Substitutions in a nanobody against Imm33

The target was a bacterial Imm33 immunity domain-containing protein.

Target sequence: MAKKFRLKAEDIKPLATGRGACFATDMITCNGKLVGFMYREAPDGPEDSGWRFMAGLEDQDYMDDPANHDVYDVNTIANYDPSIVPLLDEPEGSVFERTPGTKNFRPVTDWAPPED

Starting nanobody sequence: EVQLVESGGGLVQPGGSLTLSCAASGSIIGRATVAWYRQAPGKKRELVAGIYRSGYTFYMDSVKGRFTISRDNAKNSVYLQMNSLRAEDTAVYYCAAGLRPWRVREEYFDYWGQGTLVTVSS

A model of the two together, with the target as the first chain:
Amino acid sequence: MAKKFRLKAEDIKPLATGRGACFATDMITCNGKLVGFMYREAPDGPEDSGWRFMAGLEDQDYMDDPANHDVYDVNTIANYDPSIVPLLDEPEGSVFERTPGTKNFRPVTDWAPPED
Amino acid sequence: EVQLVESGGGLVQPGGSLTLSCAASGSIIGRATVAWYRQAPGKKRELVAGIYRSGYTFYMDSVKGRFTISRDNAKNSVYLQMNSLRAEDTAVYYCAAGLRPWRVREEYFDYWGQGTLVTVSS
């Protein structure tokens, strides 16, 4: 089933180019949600930035369905939500959540990525 | 039920080109991360290049600029165009496919072909 992306490829601008690939859920790319939770883990492959982006509304059943997420260029996700751009140089192990109703993120210190 | 079959390997001179093909027996190529691995004698199998389900491509530094991966969903196939081949590219090349969209470590690939030999020699 083909996804209905909110942005067209022709409308993608160079906001965060040259940063490799990332993970993002369909809530961001298809359902109009901003990034609400983001973390950086060890890269899984040669182009992987380690960044994983979520709206913060995804429950475990949503995340367990691989049709609900995919891999994108980091620049693509920056076009969906430019508020992530100032954080993209933060190191592996960084975790941020959006302060509700703002474009600001705050560090999260009591969370770790799930082990695969 | 899903099988991957590599083809296009052979003997080629340094500086030469080959195109490898990976054909799937099931309709998997558009739903999977597909990667090429290679194994030279006495060495560990290593990642070469891949294409995520989204179409995002990636390459190891040793092949970047020389190899190009592409996908044809209608033919249920992935291709590796190898240019400017060097002796160190000599290896058995394997096609692999996995349904986890962001994982490319060897252990996350569910389907593997039998391999096709590429020999780069004068």

Every structure and effect described here was predicted by a model, and none was tested in the laboratory.

1. We began with Phe58Tyr/Pro101Val. The binder's Phe58, in CDR2, rested against target Pro46 and Glu47, and its Pro101, in CDR3, against target Pro66 and His69. The pair was predicted to be tolerated, with no clear gain, so the starting design remained the parent sequence. Tyr58 kept only Pro46, Val101 lay against target Asp70, and binder Ser54 gained contacts with target Asp70 and Tyr72. Either both substitutions were neutral or their effects cancelled.

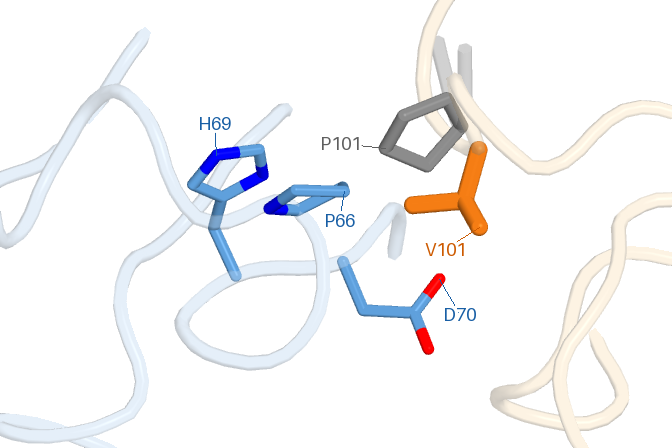
Pro101Val is shown with the old side chain in gray, the new one in orange, and target Pro66, His69 and Asp70 in blue. Here and below, any dashes link polar atoms that lie close in one sampled model; only those that persist from model to model count as bonds in the text.

2. Next came Phe58Tyr alone, adding a hydroxyl to the ring that met target Pro46 and Glu47. Computed binding went down, and the mutant could not be placed reliably on the target. The hydroxyl may have been awkward to accommodate, and Val101 had probably offset that cost in the first mutant.

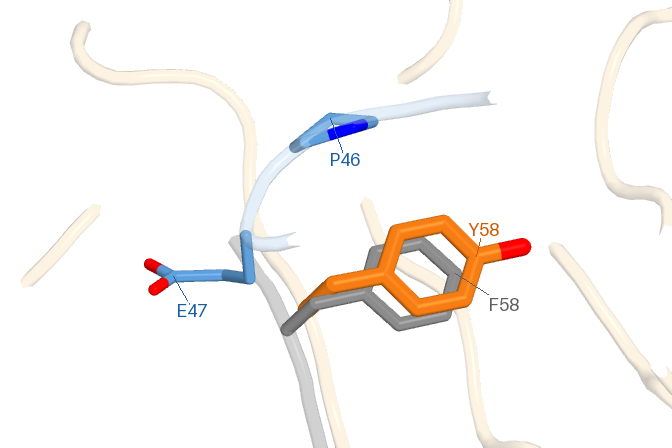
Phe58Tyr is shown with target Pro46 and Glu47.

3. Ser54Tyr/Trp102Met changed a CDR2 serine that hydrogen-bonded to the backbone of target Val71 and a CDR3 tryptophan that leaned on target Phe23. This mutant underperformed in silico. No dependable complex emerged, so crowding at position 54 and lost aromatic packing at 102 both remained possible causes.

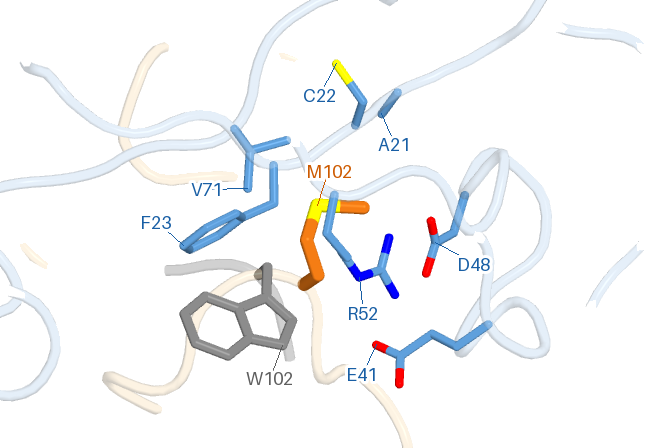
Trp102Met is shown among target residues including Phe23, Arg52 and Val71.

4. Gly30Asp/Pro101Val replaced a CDR1 glycine with no lasting target contact and the proline beside target Pro66 and His69. The combination was predicted to be advantageous and became the parent sequence. Neither new residue held a steady contact. Elsewhere, binder Ser54 gained a backbone hydrogen bond to target Asp70 and packing against Tyr72, and the backbone of binder Tyr59 bonded to target Glu47, while CDR3 gave up some contacts with target Asp44 and Asp116. The benefit may have come indirectly, from better seating of CDR2.

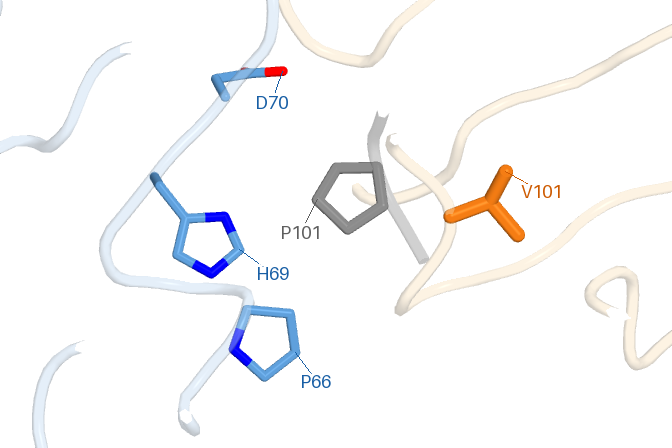
Pro101Val is shown near target Pro66, His69 and Asp70.

5. Val104Thr put a hydroxyl on a CDR3 side chain that only grazed target Asp44 and Pro46. It was predicted to be damaging. Threonine brushed the same residues and target Gly45, while binder Trp102 lost its packing against target Val71. The polar group apparently found no partner to make up for that loss.

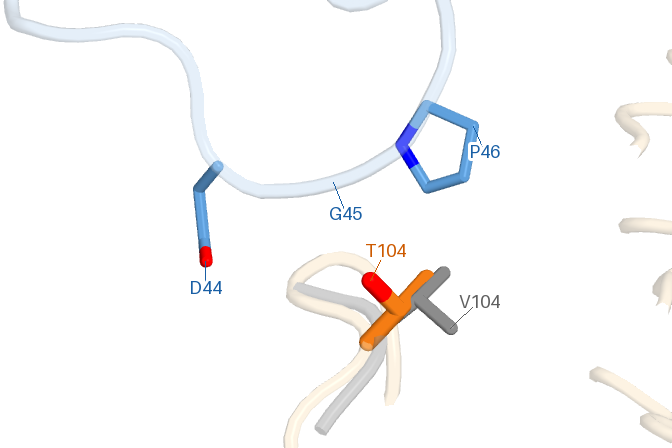
Val104Thr is shown with target Asp44, Gly45 and Pro46.

6. Tyr52Trp/Arg103Lys altered a CDR2 ring lying on target Val71 and a CDR3 arginine that formed salt bridges with target Glu41 and Asp44. Computed binding went down sharply. Trp52 still met Val71, but Lys103 bridged only to Asp44, and the binder lost contacts at target Pro46 and Glu47. Lysine's shorter reach and single amine may have been unable to serve both acids, though the bulkier tryptophan could also have been responsible.

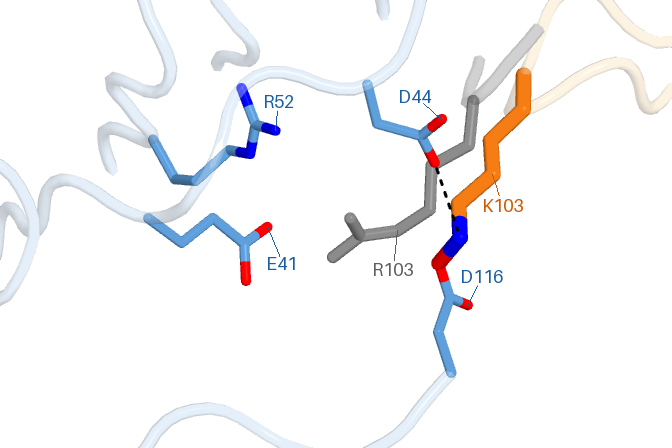
Arg103Lys is shown with target Glu41, Asp44, Arg52 and Asp116.

7. Phe58Tyr was then made in the parent sequence carrying Asp30 and Val101, where the ring still touched target Pro46 and Glu47. It underperformed by a wide margin in silico and gave no trustworthy binding geometry. Val101 did not rescue it here, which again suggested that the hydroxyl fitted poorly.

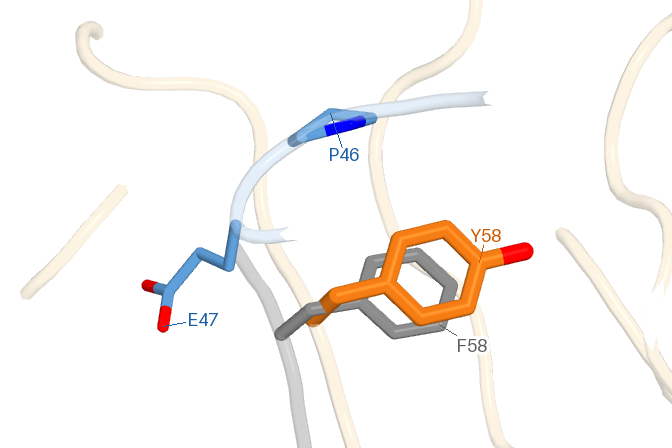
Phe58Tyr is shown beside target Pro46 and Glu47.

8. Phe58Met offered the same two target residues a flexible chain in place of the ring. Computed binding went down. Methionine only skimmed them, and the binder's framework Met60 came away from Pro46. A flat ring probably covered the proline better.

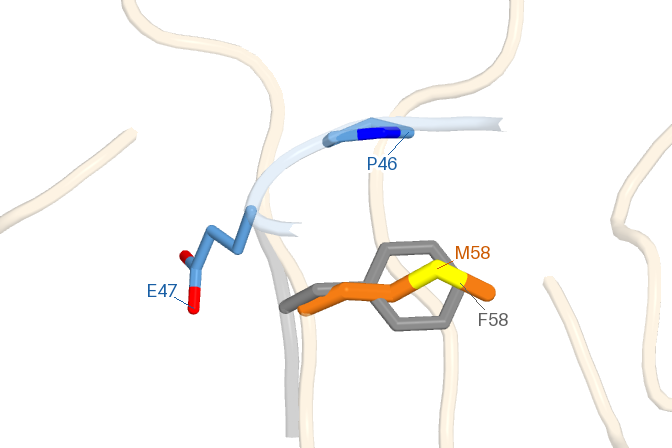
Phe58Met is shown with target Pro46 and Glu47.

9. Phe58Tyr/Trp102Phe changed both the ring over target Pro46 and Glu47 and the tryptophan set against target Phe23, Arg52 and Val71. The pair was predicted to be severely damaging, and the model found no convincing arrangement. Tyr58 alone had been very costly, so the effect of the smaller ring at 102 could not be judged.

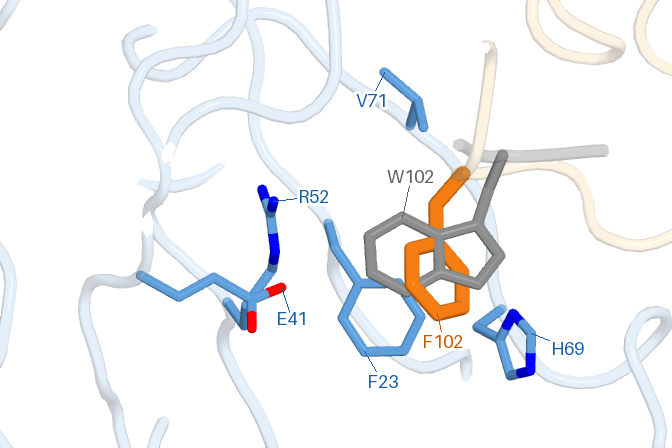
Trp102Phe is shown among target residues including Phe23, Arg52 and Val71.

10. Phe58Leu presented a branched aliphatic side chain where the ring had met target Pro46 and Glu47. The mutant underperformed in silico. Leucine kept Pro46 but not Glu47, and binder Met60 again lost Pro46. Hydrophobicity alone seemed insufficient, and the three replacements together pointed to a preference for an unsubstituted aromatic ring.

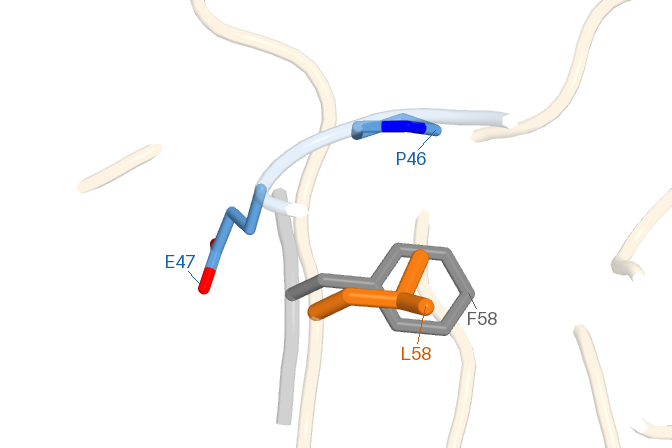
Phe58Leu is shown with target Pro46 and Glu47.

11. Trp102Arg brought a positive charge to the site bordered by target Phe23, Arg52 and Val71. It was predicted to be damaging. Arg102 kept Phe23 and formed a salt bridge with target Glu41, but binder Arg103 lost its own bridge to that acid. The bridge had merely changed hands, probably at the price of reduced packing and repulsion from nearby target Arg52.

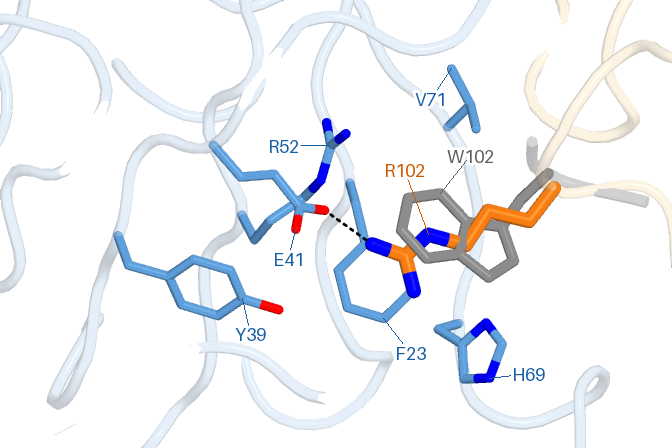
Trp102Arg is shown among target residues including Phe23, Glu41, Arg52 and Val71.

12. Tyr108Asp replaced a CDR3 ring that lightly touched target Asp116. Computed binding went down. Asp108 made no lasting contact, and the binder's framework Leu47 lost target Pro46, although binder Arg103 regained a salt bridge with Asp116. A carboxylate was plausibly a poor neighbor for this acidic part of the target.

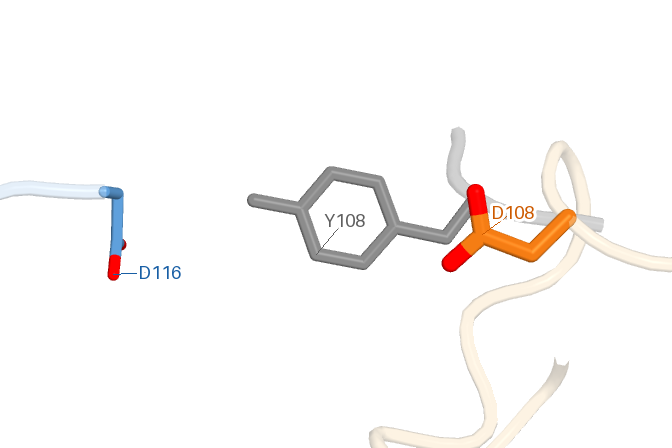
Tyr108Asp is shown with target Asp116.

13. Arg100Ser shortened a CDR3 side chain that hydrogen-bonded to the backbone of target Asp64 and lay against Pro66. This mutant outperformed the parent sequence in silico and took its place. Serine kept Pro66 and gave up the hydrogen bond, so the contacts did not explain the gain. A short side chain may simply have been easier to accommodate.

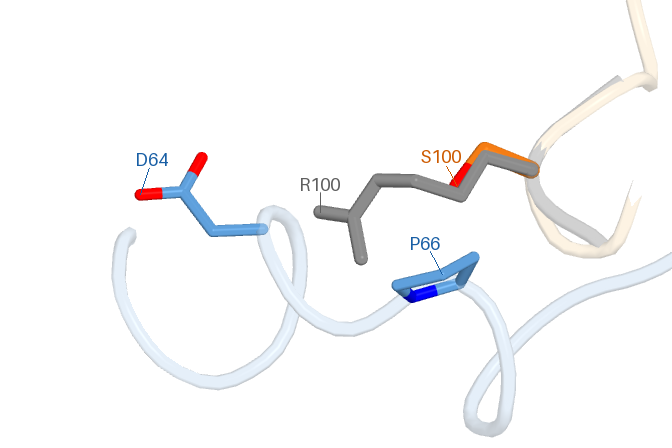
Arg100Ser is shown with target Asp64 and Pro66.

14. Ser54His enlarged a residue tucked against target Asp70 and Tyr72, with hydrogen bonds to Asp70 and the Val71 backbone. It was predicted to be highly damaging. No reliable complex was obtained, as with the earlier mutant containing Tyr54. A ring probably could not fit where serine approached the target strand so closely.

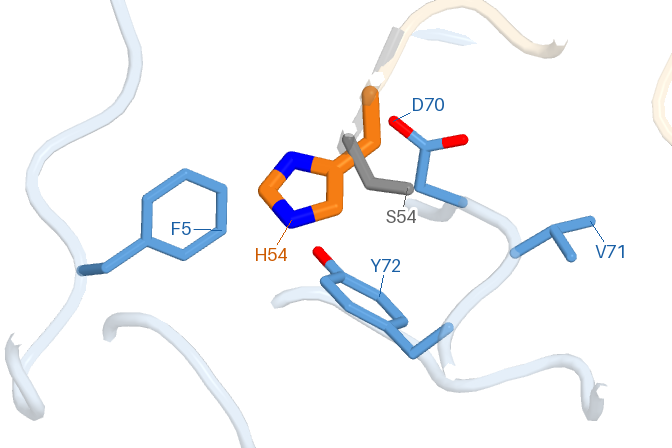
Ser54His is shown with target Phe5, Asp70, Val71 and Tyr72.

15. Trp102Ile/Arg105Lys changed the tryptophan against target Phe23 and Arg52, along with a CDR3 arginine salt-bridged to target Asp44. Computed binding went down steeply, leaving no credible structure to inspect. Losing the broad indole surface was a plausible cause, but the two substitutions were not separated.

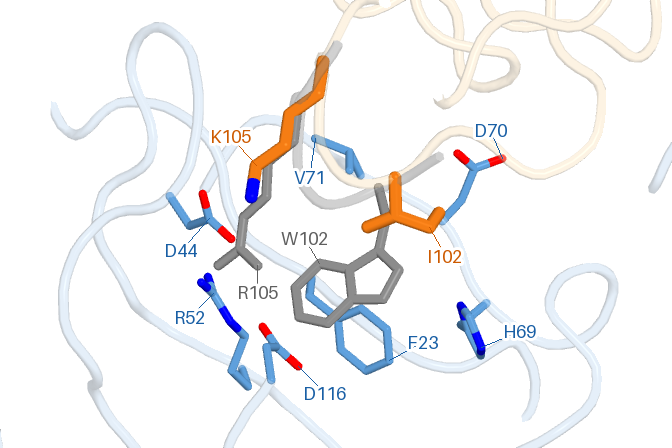
Trp102Ile/Arg105Lys is shown among target residues including Phe23, Asp44 and Arg52.

16. Thr33Arg placed a long, basic side chain at a CDR1 position with no persistent target contact. It was predicted to be advantageous and was carried into the parent sequence. Arg33 made no steady contact either. However, binder Tyr56 traded a hydrogen bond with target Glu47 for one with the Ala21 backbone, and binder Trp102 and Val104 gained contacts with target Asp44, while binder Met60 and Ser100 lost their packing. A shift in the loops or longer-range attraction to the acidic target may have helped.

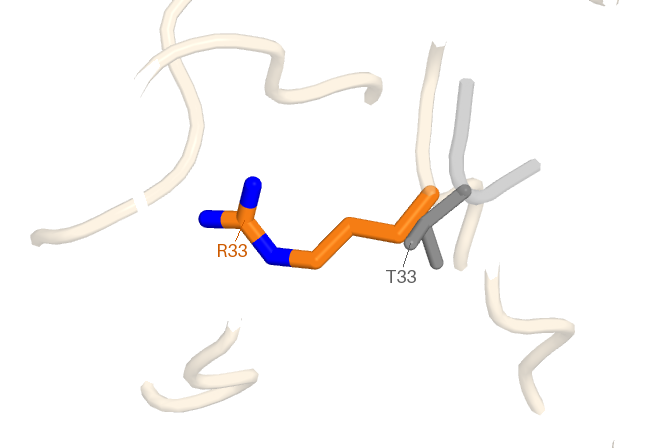
Thr33Arg is shown with no target residue close enough to be drawn.

17. Val101Pro restored the original proline at a position where valine had no stable target contact. The mutant underperformed heavily in silico and was set aside. Proline also stayed off the target, and binder Tyr56 and Met60 regained target Glu47 and Pro46, respectively, so contacts did not account for the drop. This reversal isolated the value of Val101, perhaps because proline constrained the CDR3 backbone unfavorably.

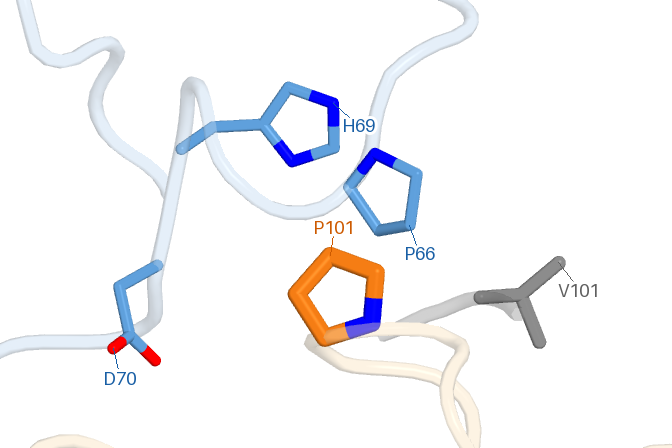
Val101Pro is shown with target Pro66, His69 and Asp70, with the old binder laid onto the new pose.

The best design overall was Gly30Asp/Thr33Arg/Arg100Ser/Pro101Val. It far outperformed the starting nanobody in silico, although its interface was predicted with only moderate confidence.

Final sequence: EVQLVESGGGLVQPGGSLTLSCAASGSIIDRARVAWYRQAPGKKRELVAGIYRSGYTFYMDSVKGRFTISRDNAKNSVYLQMNSLRAEDTAVYYCAAGLSVWRVREEYFDYWGQGTLVTVSS

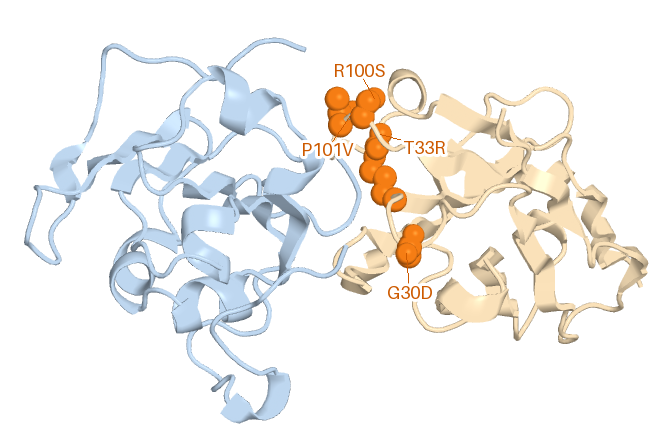
The final complex is shown with the target in pale blue, the binder in pale orange, and the side chains that differ from the start as orange spheres.

So what did this target want from a binder? In CDR2, the predictions favored a small, hydrogen-bonding Ser54 against the target strand from Asp70 to Tyr72, and a plain aromatic Phe58 over target Pro46 and Glu47. Binder Tyr52, Arg53, Tyr56 and Tyr59 added contacts, as did framework Leu47 and Lys64, though none was varied alone. In CDR3, the predictions favored a broad Trp102 against target Phe23, Arg52 and Val71, a nonpolar Val104, and tyrosine over aspartate at 108. Binder Arg103 bridged target Glu41, Asp44 and Asp116 and looked worth keeping, although it was replaced only in a double mutant.

The changes to avoid, by these predictions, were rings at binder position 54, a hydroxyl or an aliphatic chain at 58, proline at 101 and arginine at 102. The computed gains came from keeping the main contact residues and changing positions around them: Val101, Ser100 and Arg33, with Asp30 carried along but never assessed alone.